Binding a minibinder to a Pyrobaculum SWIM-type domain protein

The binder covers an exposed strand edge of a SWIM-type domain-containing protein from Pyrobaculum, along with neighbouring loops and helices. This surface mixes aromatic side chains with positively charged lysines and arginines.

Target sequence: MYCREAVKKALFALDREVFIETVERRGGWLLAICYVKSQSQPDFCYQVFLKIKLGTRYFVGHCECPDFKFRGGPCKHIVRAKVALREYLKIKKGVK

Starting binder, 64 residues: NQEEYEEFQRDVDDLLEVLPNASREAVEEILREIRRNGSVYVRVRDKDGTEYDGAIYDDPELAQ

Predicted structure:
């Protein structure tokens, strides 16, 4: 989607490049929908989905970018979304 | 050593909660792949039957 639409949906943004639309706790899981600015396509953002099992150090990530879609491996957009989510959660807890 | 064995088994237990439909043996192989490559691609089926794909990442800071 265009990043300007991601900005309108965002409840949190990091560096004007990573936008968090939703964060939902569902039972023992934390679910987040994020958008990460493309470096190759001006004004375009990829959707990133994060699913975290609370109490563990593991998470599932999915991204719409070509790198993830074709190779199935980690992409930089998932890494950046995770960082933004961590910063958001620190602010929400009042720690930092 | 014993500490490494215990840490590995604890991480397997954590991943079983992330992948509840996988056998312990499969999760052990997934954990070894994560430690070697940083992540592993998976297809996940949730309890309601919803299927999706993603990569599982090890992030020690999530446990804090």
């Amino acid at each position: 989607m265009y990043c300007r639409e991601a900005v309108k949906k965002a409840l949190f943004a990091l560096d004007r490049e990573v936008f968090i639309e939703t964060v939902e706790r569902r039972g023992g899981w934390l679910l987040a929908i994020c958008y990460v600015k493309s470096q190759s396509q001006p004004d375009f953002c990829y959707q990133v989905f994060l699913k975290i099992k609370l109490g563990t150090r593991y998470f599932v990530g999915h991204c719409e970018c070509p790198d993830f879609k074709f190779r199935g491996g980690p992409c930089k957009h998932i890494v950046r979304a995770k960082v933004a989510l961590r910063e958001y959660l620190k602010i929400k807890k009042g720690v930092k | 050593n014993q500490e490494e064995y215990e840490e590995f088994q604890r991480d397997v237990d954590d991943l079983l909660e992330v992948l509840p439909n996988a056998s312990r043996e499969a999760v052990e192989e997934i954990l070894r792949e994560i430690r070697r490559n940083g992540s592993v691609y998976v297809r996940v089926r949730d309890k309601d039957g919803t299927e999706y794909d993603g990569a599982i990442y090890d992030d020690p800071e999530l446990a804090q």

All structures and binding changes here are computed predictions rather than measurements.

Initially, the binder's second strand and following loop run along that edge, with A55, Y57 and D59 making backbone hydrogen bonds to target G61, F59 and R57, respectively. The binder's first helix lies over target Y58. Each candidate carries replacements in the reference, meaning the best binder so far, and is compared with it.

How does E7D/A55L change predicted affinity for the target? It probably lowers it. In the first helix, position 7 loses only a glancing contact. Binder L55 keeps the strand pairing and reaches target F68, G73 and P74, but binder Y52 loses its hydrogen bond to target K51. Added packing does not guarantee a better design.

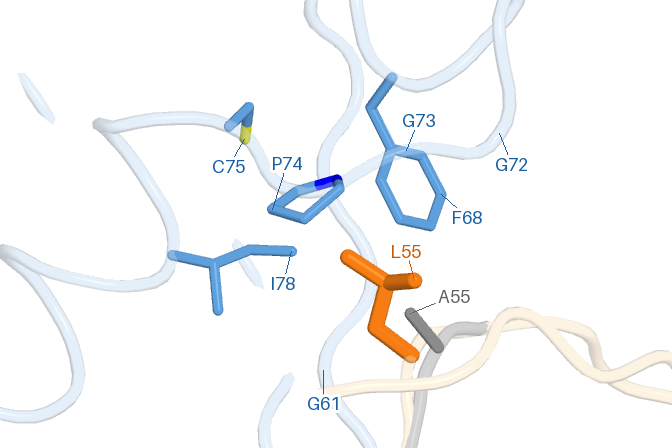
A55L near target G61, F68, G73 and P74, with the old side chain gray, the new one orange and target residues blue. In every panel, a dashed line is a polar contact in that particular model; some don't hold up in repeat predictions, and the text doesn't count them.

Would swapping the reference for D53Y/D58M/P60Y improve binding? No, a large setback is predicted, with no reliable bound structure. Binder D53 and P60 only graze the target, whereas D58 forms a salt bridge with target R57. Methionine cannot supply that charge, which may contribute.

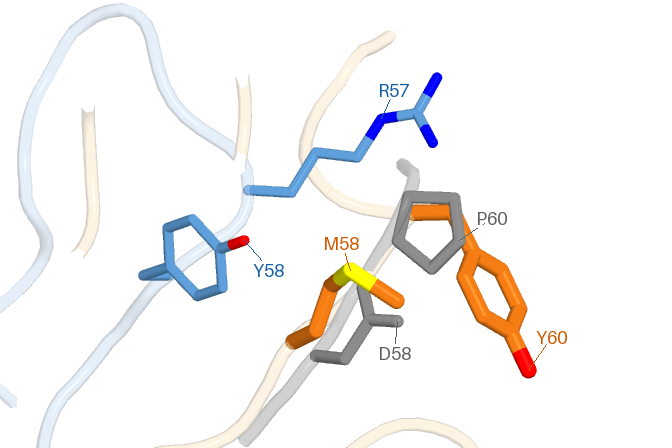
D58M and P60Y beside target R57 and Y58.

If L15F/A55L were the only difference from the reference, would binding remain the same? No, it is expected to fall sharply. Binder L15 rests on target Y58, and A55 pairs with target G61. Enlarging both may crowd the interface, though the candidate's placement is too uncertain to tell.

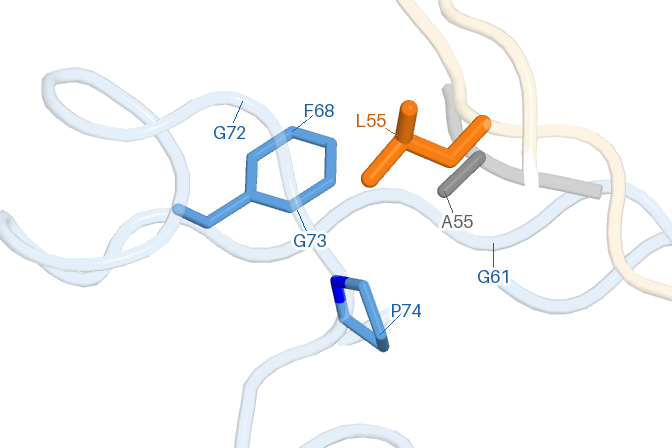
A55L near target G61, F68 and P74.

Is Y41N/D58V/E61Y expected to bind less well than the reference? Yes, weaker binding is predicted. No dependable pose emerges, but the replacements remove a first-strand ring lying against target F68 and G72, plus acids paired with target R57 and R86. Any of these losses could matter.

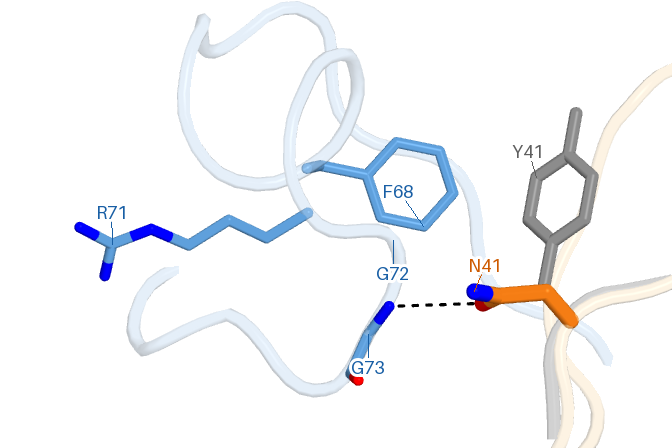
Y41N near target F68 and G72.

Does E17R/G54A undermine what the reference does well? No, it is predicted to keep pace, and is not carried forward. Helix position 17 touches target K53 with either side chain, and strand position 54 stays marginal. Small gains around target G73 to C75 may offset losses elsewhere, including binder D11's salt bridge to target R57.

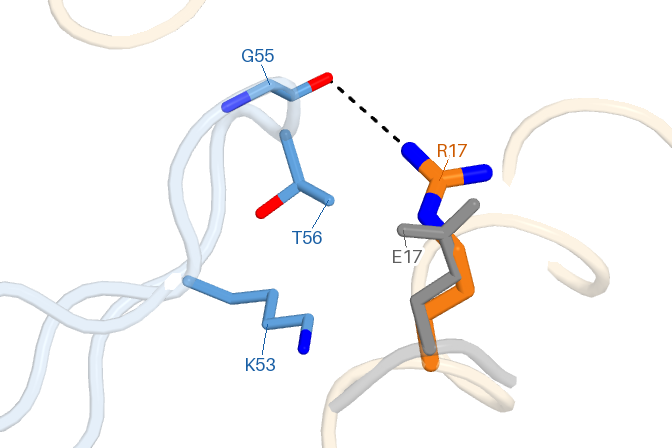
E17R near target K53, G55 and T56.

Does I56Y/D58E favour binding or disfavour it? The prediction disfavours it and leaves the pose unsettled. In the reference, both strand residues lie against target Y58, and D58 pairs with target R57. Glutamate preserves the charge, so its extra length or the bulkier tyrosine may fit poorly.

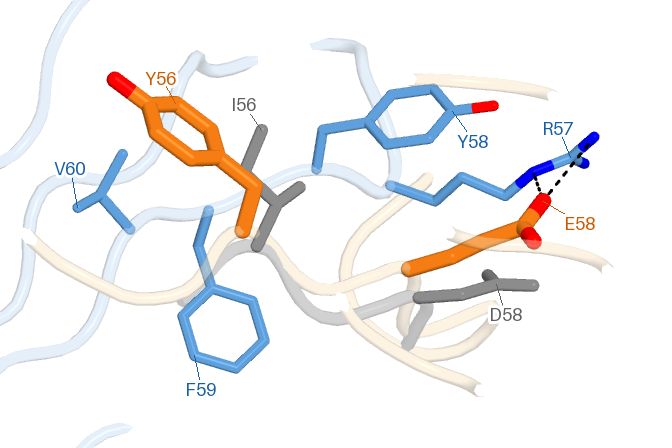
I56Y and D58E along target R57 to V60.

How does D53S/L62E/A63E change modelled affinity? It probably lowers it. Binder positions 53 and 63 contribute little contact before or after. In the terminal loop, L62 nestles against target I52, R57 and F59, while E62 keeps only R57 of these and pairs with target K82. The new salt bridge may not repay the lost hydrophobic packing.

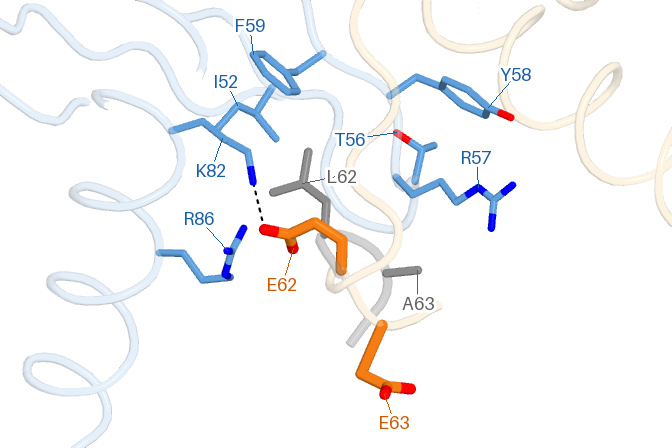
L62E and A63E near target I52, R57, F59 and K82.

Would adopting D14K/L15E/I56R improve on the reference? No, it is a major predicted setback, without a trustworthy pose. All three original side chains surround target Y58. Charging the two hydrophobic ones plausibly spoils the ring's nonpolar shelter.

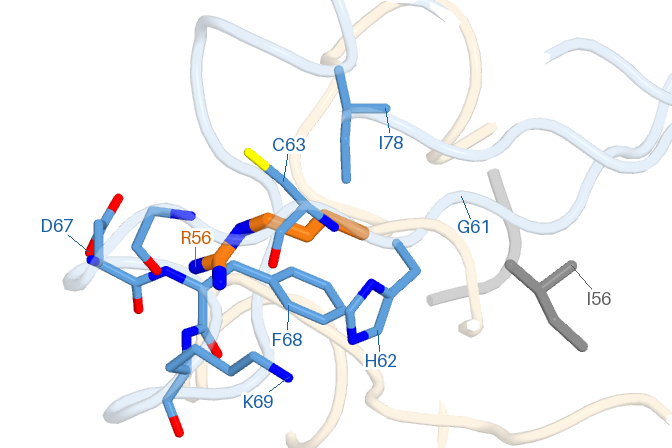
I56R, with the candidate laid onto the reference's pose, shown with target G61, H62 and F68.

With D59N/L62V as the only difference, would binding stay the same? No, it is predicted to decrease. Binder N59 retains the backbone bond to target R57 but, being neutral, loses the salt bridges to target K82 and R86. The shorter V62 makes no lasting contact, so the loop gives up both charge pairing and packing.

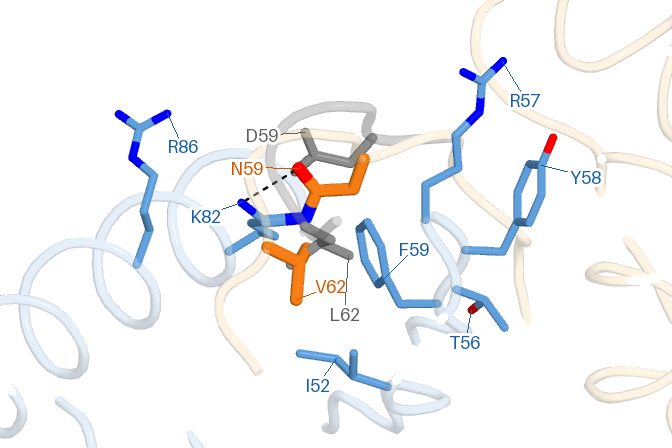
D59N and L62V near target I52, R57, F59, K82 and R86.

Should one expect E17Y/E61F/A63L to bind less well? Yes, its predicted affinity is lower. Binder E17 lies against target K53, and E61 pairs with target R86. Removing acids beside these basic residues may be costly, although the new contacts cannot be assigned reliably.

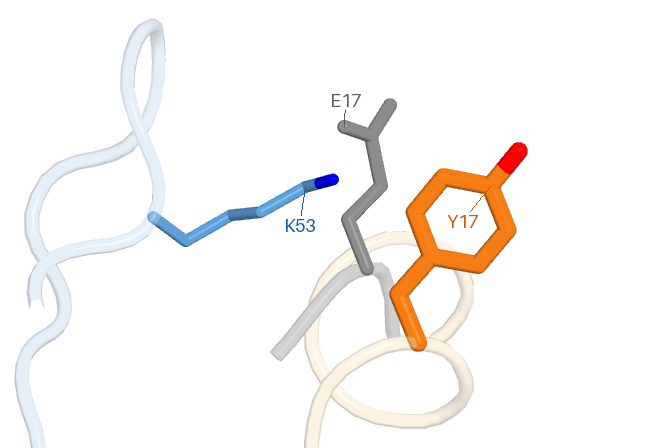
E17Y beside target K53.

Does A55V/Y57F undermine the reference? No, modelled binding holds level, and the starting design remains the reference. Both strand residues keep their backbone bonds, and V55 adds contact with target F68 and P74. Binder F57 covers target F59, P74 and I78 just as tyrosine does, suggesting that the ring does most of the work.

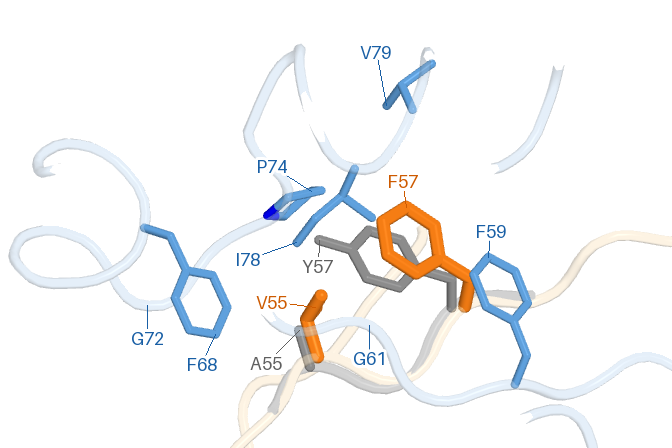
A55V and Y57F near target F59, F68, P74 and I78.

Does D11R/E17R/E29R favour binding or disfavour it? The prediction favours it, and this candidate becomes the reference. Binder position 17 moves from target K53 to touch T56 and hydrogen-bond with the L54 backbone, while binder Y57 gains a bond to the backbone of target C75. However, R11 gives up aspartate's bonds to target R57 and Y58 and puts a like charge near R57. Binder R29, in the second helix, makes no steady contact. These mixed changes only partly explain the gain.

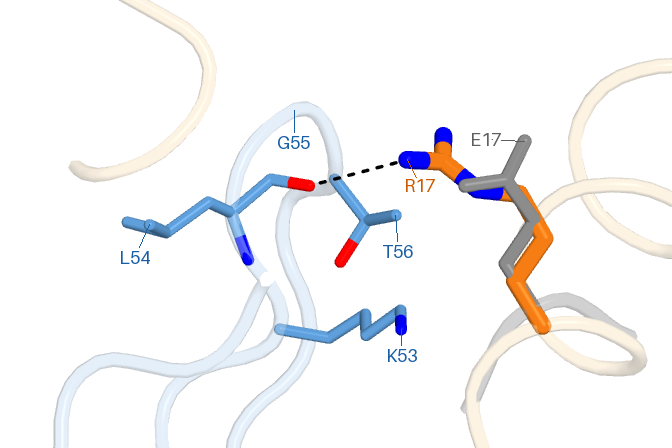
E17R beside target K53, L54, G55 and T56.

What does Y41F/D58Q do to computed affinity? It probably lowers it. Binder F41 preserves packing against target F68 and G72. Binder Q58 still touches target R57 and Y58 but cannot form the salt bridge, making the lost charge the likelier cause, though it is not isolated.

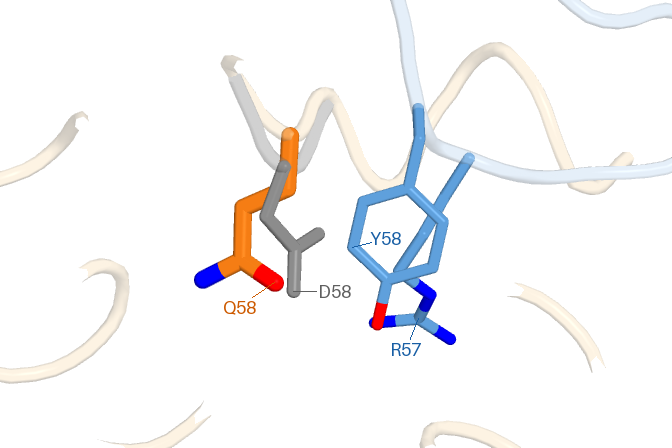
D58Q beside target R57 and Y58.

Would switching to D46E/A55T improve binding? Yes, an improvement is predicted, and both replacements are carried forward. First-strand position 46 has no stable target contact in either design, and T55 keeps the backbone bond to target G61. Binder D53 gains a hydrogen bond to target H62, while some contacts with target K82 disappear. The contacts give no clear explanation.

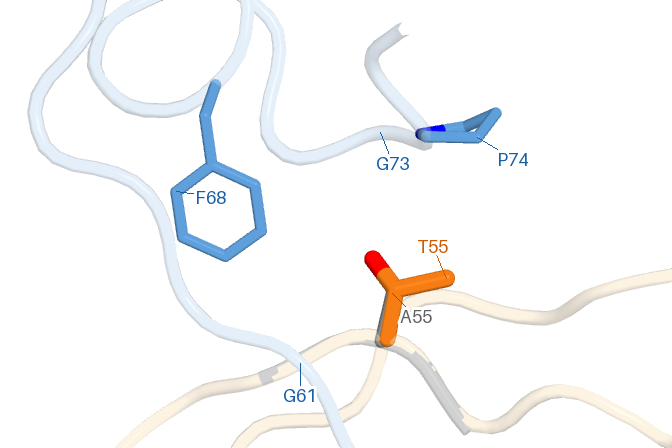
A55T near target G61, F68, G73 and P74.

If only E25S/L31A distinguished a candidate from the reference, would binding be unchanged? No, it is computed to increase, making this the new reference. Both positions lie in the second helix, and neither new residue holds onto the target. Binder L31 only brushes target Y58, and with alanine there, nearby I34 settles against that ring. The smaller side chain may let the helix sit closer.

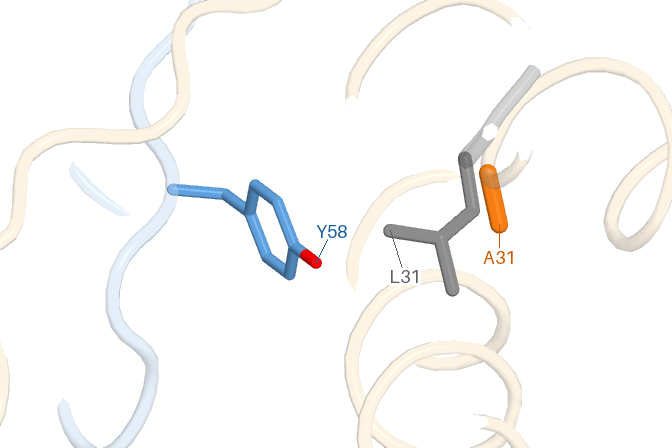
L31A near target Y58.

Would D14Y/D53P be expected to bind less well than the reference? Yes, much weaker binding is predicted, and no convincing pose is found. Binder D14 lies against target T56 and Y58, where tyrosine may be too large. Proline removes the side chain bonded to target H62 and, lacking a backbone NH, may disrupt the binder's strand.

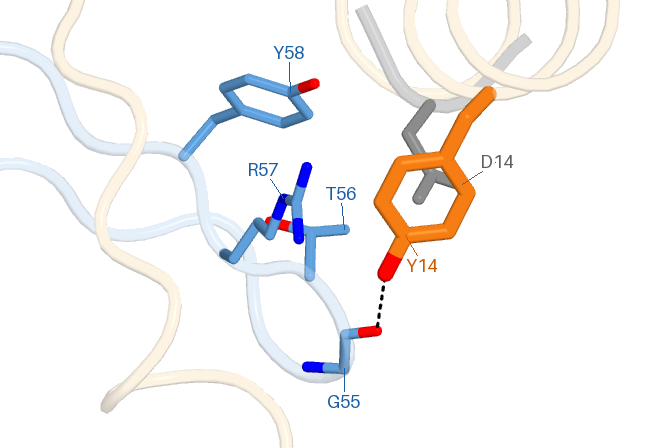
D14Y near target T56, R57 and Y58.

Does R17E/T55A undermine what the reference does well? Yes, restoring these starting residues weakens predicted binding. In the current reference, R17 and T55 hydrogen-bond to the backbones of target G55 and G73, respectively. Both bonds vanish, and E17 returns to target K53. This supports keeping the pair without separating their contributions.

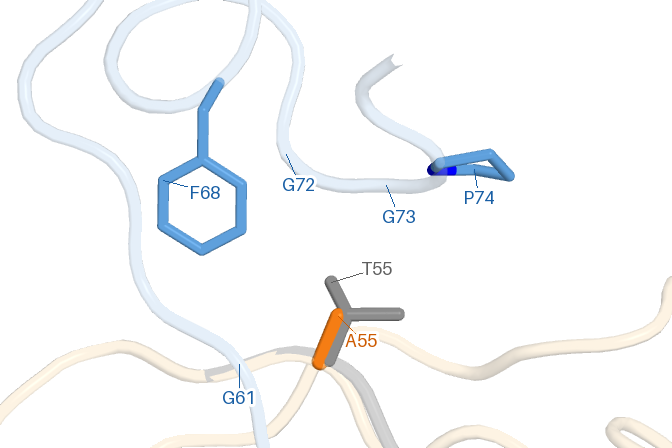
T55A near target G61, F68 and G73.

The best design carries D11R/E17R/E25S/E29R/L31A/D46E/A55T. It has a confidently modelled interface and is predicted to bind far better than the start.

Final sequence: NQEEYEEFQRRVDDLLRVLPNASRSAVERIAREIRRNGSVYVRVREKDGTEYDGTIYDDPELAQ

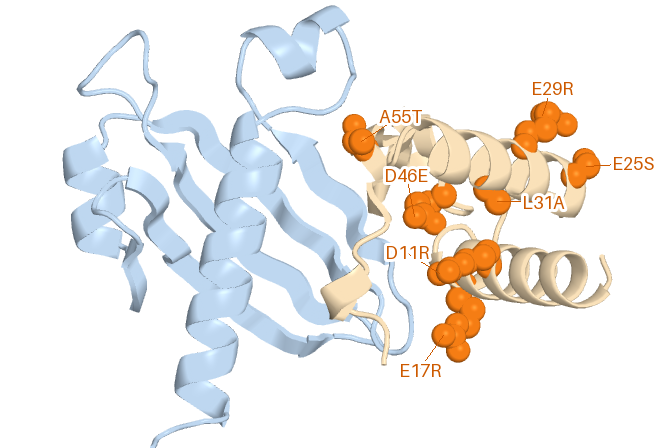
The whole final complex, with the target pale blue, the binder pale orange and side chains that differ from the start as orange spheres.

The predictions favour a binder that pairs with the target's strand edge through positions 55, 57 and 59 and surrounds target Y58 with D14 and the hydrophobic L15, I34 and I56. They favour aromatic rings at binder positions 41 and 57, leucine at 62, and acids at 58, 59 and 61 facing target R57, K82 and R86. Arginine at 17 and threonine at 55 offer hydrogen bonds to the target's loop backbones, and a small residue at 31 may help the second helix pack.

Candidates fare worse in the predictions when they remove those acids, shorten or charge binder L62, put bulkier or newly charged residues around target Y58, or place leucine at 55 or proline at 53 in the binder's pairing strand. Because every candidate combines replacements, each single-position preference remains an inference.